Biochemist: The target is a 4Fe-4S dicluster domain-containing protein from Thermoprotei: MSGEITNVISKDNGRFRVNIIIDRCKECGLCVYVCPRRVLRISNRINKLGYRTVEPAHIERCIGCRSCEYVCPDFAIFIEVVKK

The starting antibody Fv, numbered sequentially along each chain, is: VH: QVQLVQSGAEVKKPGASVKVSCKASGYTFTLQWFHWVRQAPGQGLEWMGTIFPLIGLTNYAQKFQGRVSMTRDTSTSTVYMELSSLRYEDTAVYYCARNQDDLDPYYPGPPAGVLDYWGQGTLVTVSS VL: QSVLTQPASVSGSPGQSITISCTGTSSDVLDYYGLSWYQQHPGKAPKLMIYEASKRPSGVSSRFSGSKSGNTASLTISGLQAEDEADYYCFSFVSINSFVFGGGTKLTVL

A model of the two together, with the target as the first chain:
Amino acid sequence: MSGEITNVISKDNGRFRVNIIIDRCKECGLCVYVCPRRVLRISNRINKLGYRTVEPAHIERCIGCRSCEYVCPDFAIFIEVVKK
Amino acid sequence: QVQLVQSGAEVKKPGASVKVSCKASGYTFTLQWFHWVRQAPGQGLEWMGTIFPLIGLTNYAQKFQGRVSMTRDTSTSTVYMELSSLRYEDTAVYYCARNQDDLDPYYPGPPAGVLDYWGQGTLVTVSS
Amino acid sequence: QSVLTQPASVSGSPGQSITISCTGTSSDVLDYYGLSWYQQHPGKAPKLMIYEASKRPSGVSSRFSGSKSGNTASLTISGLQAEDEADYYCFSFVSINSFVFGGGTKLTVL
Repeated sequence: MSGEITNVISKDNGRFRVNIIIDRCKECGLCVYVCPRRVLRISNRINKLGYRTVEPAHIERCIGCRSCEYVCPDFAIFIEVVKK
Repeated sequence: QVQLVQSGAEVKKPGASVKVSCKASGYTFTLQWFHWVRQAPGQGLEWMGTIFPLIGLTNYAQKFQGRVSMTRDTSTSTVYMELSSLRYEDTAVYYCARNQDDLDPYYPGPPAGVLDYWGQGTLVTVSS
Repeated sequence: QSVLTQPASVSGSPGQSITISCTGTSSDVLDYYGLSWYQQHPGKAPKLMIYEASKRPSGVSSRFSGSKSGNTASLTISGLQAEDEADYYCFSFVSINSFVFGGGTKLTVL
């Protein structure tokens, strides 16, 4: 596999963007547990480390609290404020 | 068996602080939100705030912002609520409650504030 | 001024059915899925009766049911018994990391 992709999954709801650095996620689920709006889930996407990466399944619910960013031990998820 | 056991009743003077504890057992302490809810005599339930014990992340009701502090000690599976600058109207029973433990990270349900287990309550009396 | 409004009291006779309402100021968002109902007897901690607007936890009588239509949730108690005499509260996630209880409804069984 010559594609060393530091691909980022990004979704936004017009106010907040959830970004996932695919190859840092280790499938621990902590960001899913901490999210008060149940925005996130562990997907079927396998990263190059062999883990299922988390995805923003319900981005419309995101309120930008950054709890997911704060809890991630692998620094795989971060929130941005979006101005449109 | 899930159990939440709170510290005993307290009597405080106006202007003091009170710290109420809630010791959890029977489940994975760090992965569920805890809520603090109070009830003044003859009044309804009032949500005060919540804490995620793994990293000590907190969210407070605006009414209590600046006067409330929620903390935890993971080694004793205990959460704490401290209310400062006490007034007579802070006289109440203070409850801790656990958010329901039904999350599957692969198939998460909808957002929920579902308080399935409650502590026995702690009476705090603010009196001169 | 609560976001969730409940009648102060309701009453019924043994064997009757009663409904307690909980009305929000808005019907949008996922409050429906976060809505729960609690029963509280005097001097006791609240007990979860209904979650996700209509689901019953294990150990709660099937006489208790919940529903939501628009911005109003309802708790219905059928076959009223003396032990149902208590205060009842709705509870919901209402805005950015914020929860609120309804004002509470005292149920009297006559």

Structural biologist: Every structure and binding effect here is a computed estimate, not a measurement.

Biochemist: The first candidate has tyrosine in place of heavy Pro105 and glutamine in place of heavy Tyr106, both in CDR-H3. The proline contacts target Val32, Tyr33 and Ile42; Tyr106 hydrogen-bonds to target Glu27 and rests against Ile42 and Arg52. Is that favourable?

Structural biologist: No, it is predicted to be very unfavourable, with no reliable pose. Losing proline's rigidity may disturb its backbone hydrogen bond with target Ile42, though either mutation could be responsible.

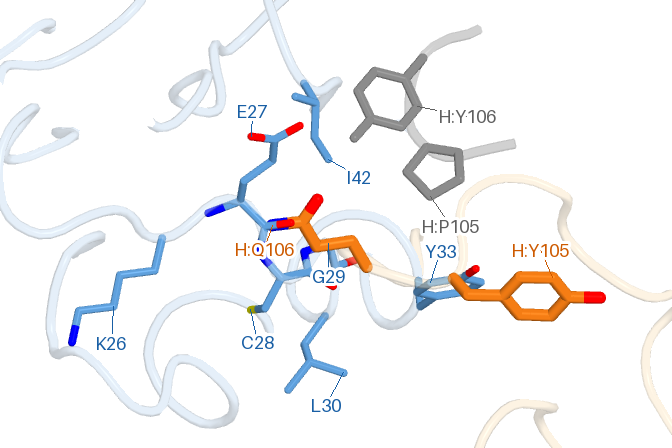
Heavy Tyr105 and Gln106 overlaid on the earlier pose near target Glu27, Tyr33 and Ile42, with old side chains gray, new ones orange and target residues blue. Here and below, any dashes link polar atoms that lie close in one sampled model; the discussion ignores those that don't recur across predictions.

Biochemist: Next come tyrosine in place of both heavy Phe52 and Leu103, and glutamate in place of heavy Pro110. Phe52 touches target Tyr33 and Val34, Leu103 touches Val32, Tyr33 and Arg38, and Pro110's backbone hydrogen-bonds to Arg38. Does this bind less well?

Structural biologist: Yes, much less well in the prediction, and its placement is uncertain. Larger or more polar side chains may fit these close contacts poorly.

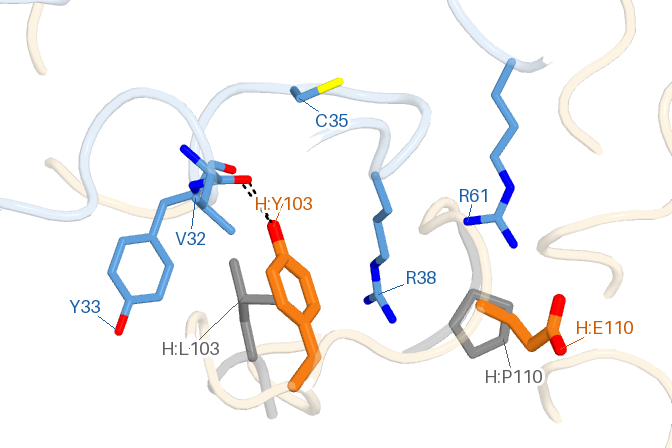
Heavy Tyr103 and Glu110 with target Val32, Tyr33 and Arg38.

Biochemist: Take methionine in place of heavy Pro111, which lies against target Arg37, Arg38 and Arg61, and phenylalanine in place of light Leu30, which has no steady contact. Better or worse?

Structural biologist: Far worse, with predicted binding dropping and no convincing pose. Methionine may be too long for the space beside those arginines.

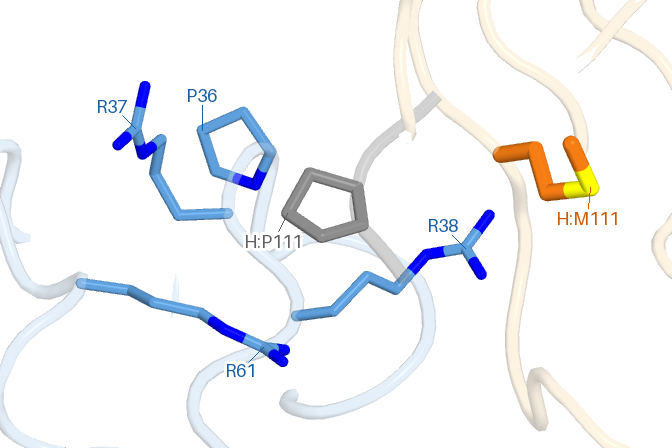
Heavy Met111 overlaid on the earlier pose beside target Arg37, Arg38 and Arg61.

Biochemist: Could isoleucine in place of heavy Phe52, with leucine in place of both light Phe93 and Ile96, tighten the hold? Both light residues touch target Ile63, and Phe93 also meets Arg37.

Structural biologist: No, the modelled hold is far looser. Light Leu93 keeps those contacts and adds target Pro36, but Leu96 only grazes the surface. Heavy Ile52 loses target Tyr33, and heavy Trp33 loses its hydrogen bond to target Val34's backbone. Neighbouring CDR-H2 contacts also shift, suggesting that the phenylalanine ring helps seat this region.

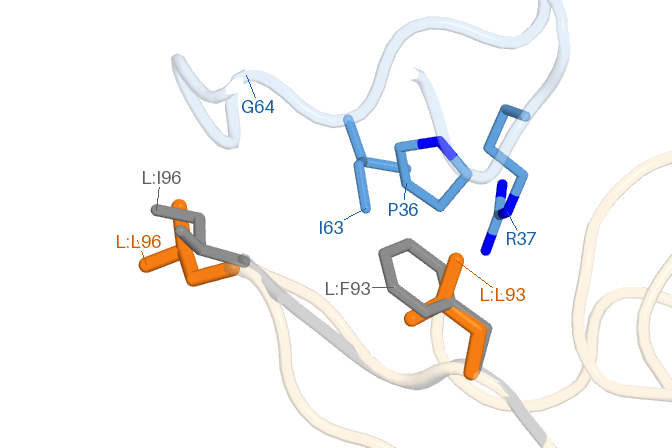
Light Leu93 and Leu96 near target Pro36, Arg37 and Ile63, with the old binder overlaid on the new pose.

Biochemist: Does aspartate in place of heavy Tyr106, the partner of target Glu27, favour binding alongside tryptophan in place of the noncontacting light Leu30?

Structural biologist: The pair strongly disfavours predicted binding, leaving no trustworthy pose. Aspartate lacks the ring's reach and could be repelled by target Glu27.

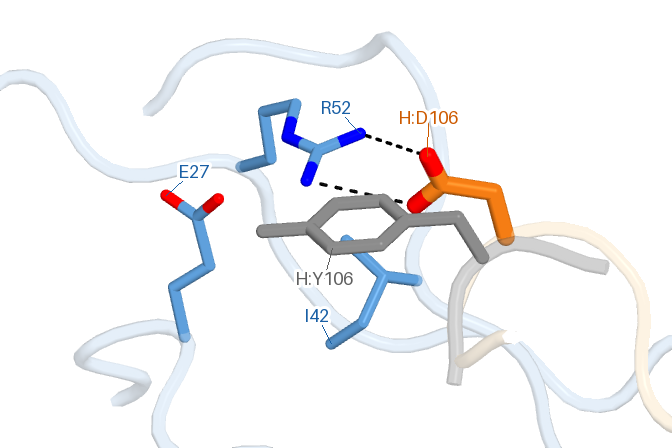
Heavy Asp106 with target Glu27, Ile42 and Arg52.

Biochemist: With glutamate in place of heavy Tyr106, and methionine in place of light Phe93 beside target Arg37 and Ile63, does it hold on as well as before?

Structural biologist: No, it is expected to hold far less well, and the arrangement is unresolved. A longer acid might reach target Arg52, but would still face Glu27 and supply no aromatic surface.

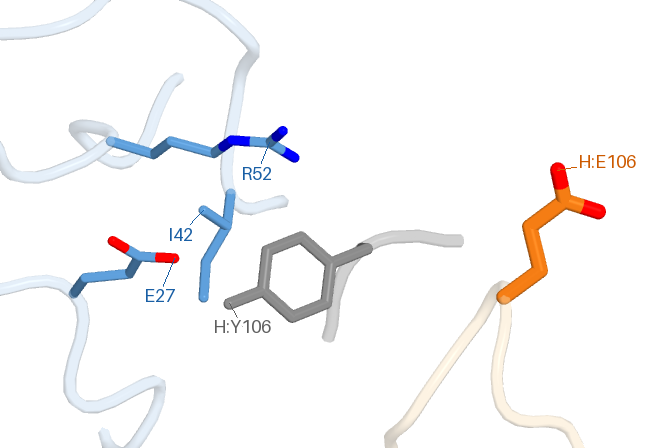
Heavy Glu106 overlaid on the earlier pose near target Glu27, Ile42 and Arg52.

Biochemist: Is valine in place of heavy Tyr106 favourable, together with tryptophan in place of heavy Pro111 beside the target's arginines?

Structural biologist: No, the prediction is strongly unfavourable, without a dependable pose. Valine cannot make tyrosine's hydrogen bond, and tryptophan may crowd the arginines.

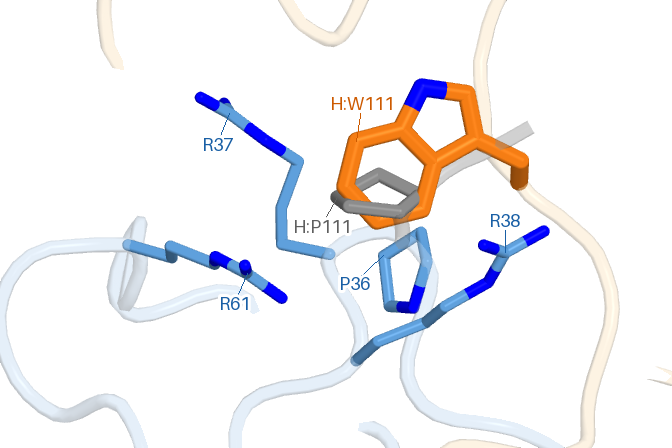
Heavy Trp111 with target Pro36, Arg37, Arg38 and Arg61.

Biochemist: Now combine isoleucine in place of heavy Phe52, valine in place of heavy Tyr106 and glutamine in place of light Leu30. Only the two rings had steady target contacts. Is binding weaker?

Structural biologist: Yes, predicted binding is weaker, though a pose remains. Heavy Val106 loses the bond to target Glu27 and only brushes Ile42 and Arg52; light Gln30 makes no lasting contact. As in the earlier heavy Ile52 candidate, that position loses target Tyr33 and heavy Trp33 loses its bond to Val34, here bonding to Tyr33's backbone instead. The repetition suggests that removing Phe52 causes the shift.

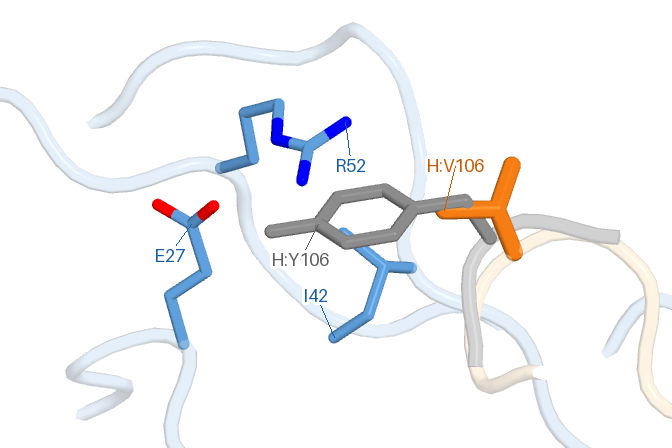
Heavy Val106 with target Glu27, Ile42 and Arg52.

Biochemist: Consider glutamate in place of heavy Leu103 and leucine in place of heavy Pro105, both on target Val32 and Tyr33, plus phenylalanine in place of light Leu30. Better or worse?

Structural biologist: Computed binding is much worse, with no settled pose. Glutamate might suit target Arg38, but it puts charge against a hydrophobic patch, while leucine gives up proline's backbone constraint.

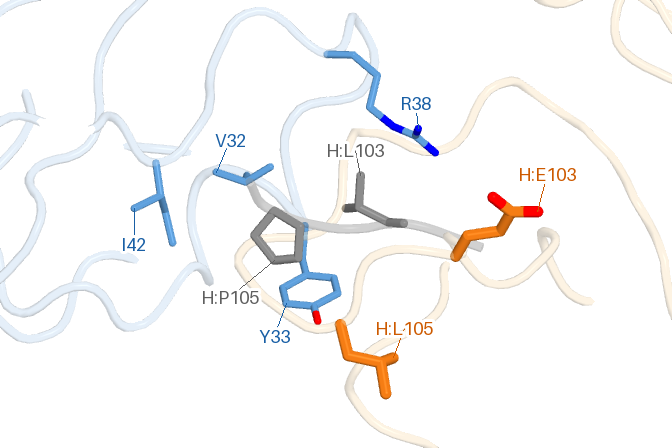
Heavy Glu103 and Leu105 overlaid on the earlier pose near target Val32, Tyr33, Arg38 and Ile42.

Biochemist: In the light chain, could valine in place of Leu30, tryptophan in place of Phe93 and glutamate in place of Ile96 tighten the hold? The last two touch target Ile63.

Structural biologist: No, the predicted hold stays similar. Light Trp93 keeps target Arg37 but loses Ile63, and neither Val30 nor Glu96 makes steady contact. The Ile63 contacts therefore seem dispensable. None of the mutations so far is carried forward.

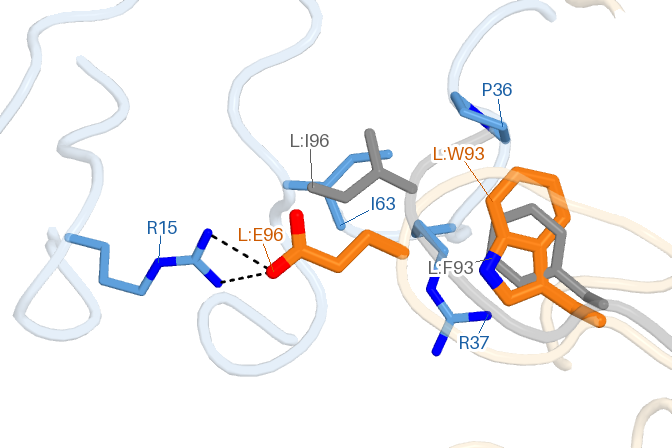
Light Trp93 and Glu96 with target Pro36, Arg37 and Ile63.

Biochemist: What about valine in place of heavy Pro105, tyrosine in place of heavy Pro111 and glutamate in place of light Leu30? The prolines sit against target Ile42 and the arginines, respectively.

Structural biologist: Together they heavily disfavour modelled binding, and no clear pose emerges. Losing both prolines may unsettle CDR-H3, and position 111 again receives a bulky residue.

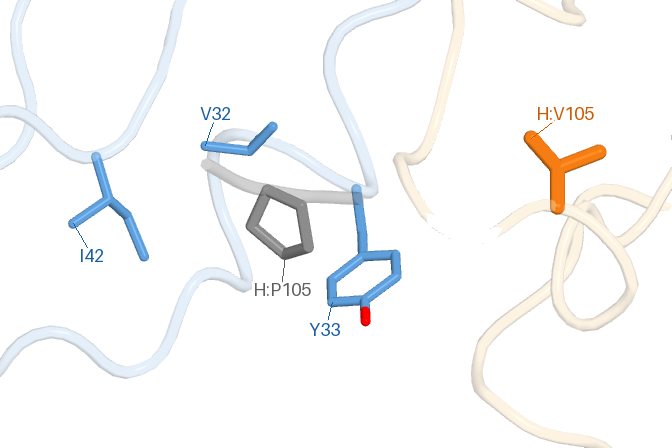
Heavy Val105 overlaid on the earlier pose near target Val32, Tyr33 and Ile42.

Biochemist: Try threonine in place of heavy Leu31, histidine in place of heavy Tyr106 and methionine in place of light Leu30. Heavy Leu31 only skims target Leu30 and Tyr33. Does the hold survive?

Structural biologist: No, it is predicted to be far weaker, with the pose in doubt. Histidine is aromatic, but perhaps too short to reach target Glu27 while covering Ile42 and Arg52.

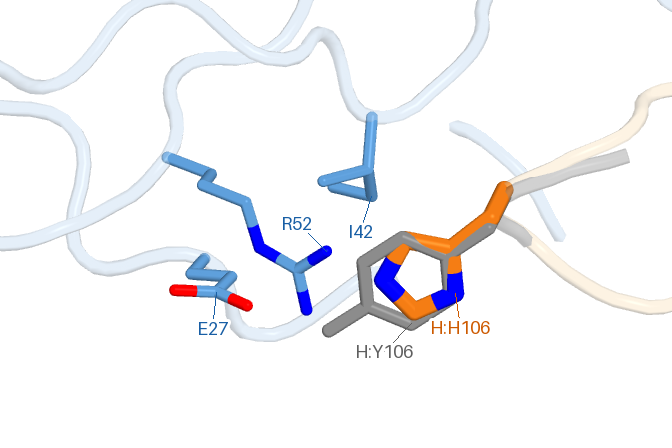
Heavy His106 with target Glu27, Ile42 and Arg52.

Biochemist: Is it favourable to put asparagine in place of heavy Asp101 and tyrosine in place of heavy Asp116? Neither CDR-H3 aspartate steadily touches the target.

Structural biologist: Yes, it is predicted to be highly favourable, and becomes the working design. Neither new residue makes steady contact, but light Glu52 gains a salt bridge with target Arg61, light Tyr33 meets target Arg37, and heavy Leu57 reaches target Tyr70. Heavy Phe52 and Leu103 lose some contacts. The loop may settle differently, though the contacts don't reveal why.

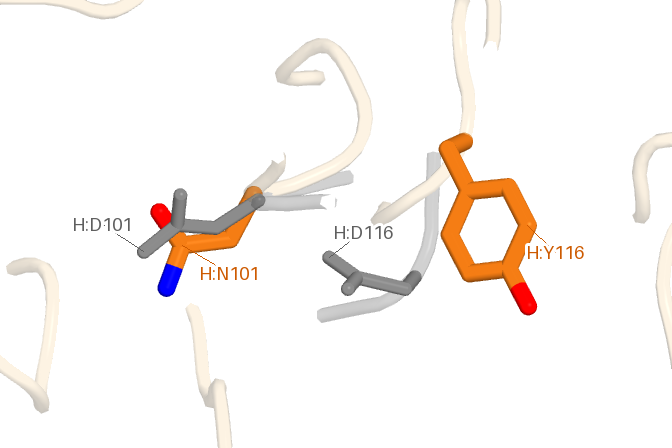
Heavy Asn101 and Tyr116, with no target residue close enough to show.

Biochemist: To that, add serine in place of heavy Pro111, isoleucine in place of light Val94 and leucine in place of light Phe99. Pro111 now rests on target Arg38, Val94 grazes Arg37 and Ile63, and Phe99 has no steady contact. Is binding weaker?

Structural biologist: No, predicted binding improves, and all three join the working design. The new residues make glancing contacts at most, but heavy Phe52 regains target Tyr33, heavy Pro105 meets Ile42 and heavy Pro108 meets Arg41. Position 111 evidently need not be proline here. Serine may fit where larger residues don't, although the background also differs.

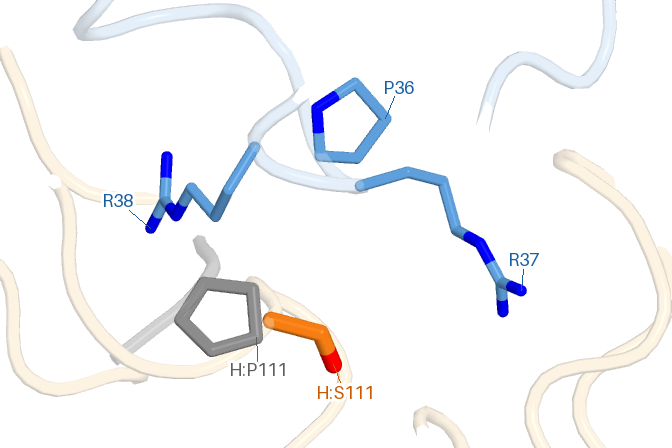
Heavy Ser111 with target Pro36, Arg37 and Arg38.

Biochemist: Then come asparagine in place of heavy Gln100, serine in place of heavy Val114 and tyrosine in place of light Ser98. Gln100 brushes target Arg38; the others lack steady contacts. Better or worse?

Structural biologist: Better, by the prediction, so these are kept too. Heavy Asn100's backbone hydrogen-bonds to target Arg38, and heavy Leu103's to target Tyr33. The other two new residues stay off the target. A subtle loop adjustment could explain this, but no single mutation can take the credit.

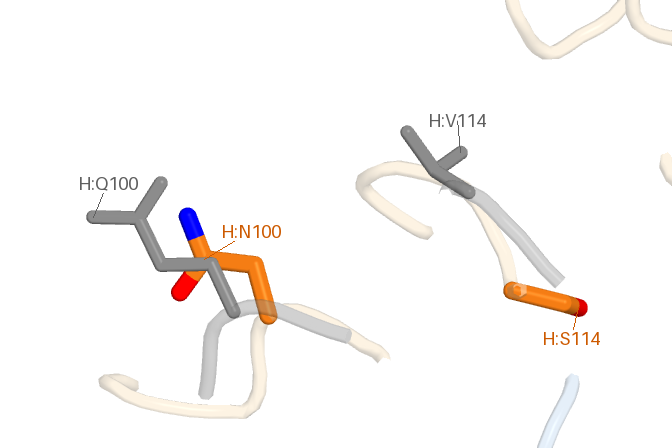
Heavy Asn100 and Ser114, with no target residue close enough to show.

Biochemist: Which design comes out best overall?

Structural biologist: That last one, which has a confidently modelled interface and is predicted to bind far better than the start: VH: QVQLVQSGAEVKKPGASVKVSCKASGYTFTLQWFHWVRQAPGQGLEWMGTIFPLIGLTNYAQKFQGRVSMTRDTSTSTVYMELSSLRYEDTAVYYCARNNNDLDPYYPGPSAGSLYYWGQGTLVTVSS VL: QSVLTQPASVSGSPGQSITISCTGTSSDVLDYYGLSWYQQHPGKAPKLMIYEASKRPSGVSSRFSGSKSGNTASLTISGLQAEDEADYYCFSFISINYLVFGGGTKLTVL

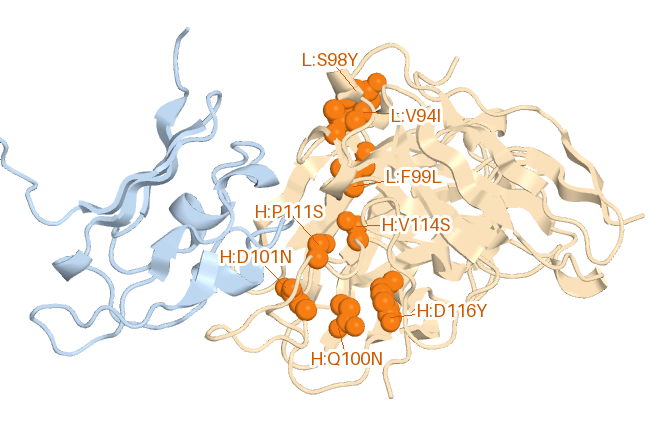
The final complex, with the target pale blue, the binder pale orange and side chains that differ from the start as orange spheres.

Biochemist: So what does this target want from a binder?

Structural biologist: The predictions favour aromatic and hydrophobic cover for its helices: heavy Trp33 and Phe52 around target Tyr33 and Val34, and heavy Leu54, Ile55 and Leu57 across target Leu30, Ser67, Tyr70 and Val71. In CDR-H3, they favour hydrophobic Leu103, rigid Pro105 bonded to target Ile42's backbone, and Tyr106 reaching target Glu27.

Target Arg38 takes backbone hydrogen bonds from heavy Asn100, Gly109 and Pro110, while light Asp31 and Glu52 pair with target Arg37 and Arg61. The modelled gains accompany neutral residues at heavy 101 and 116 and shorter side chains at heavy 100 and 114, while light 93 and 96 tolerate some change.

Since mutations always come in groups, individual rules remain inferences. Still, the predictions argue against replacing heavy Phe52, Leu103, Pro105 or Tyr106, placing an acid opposite target Glu27, or adding bulk at heavy 111.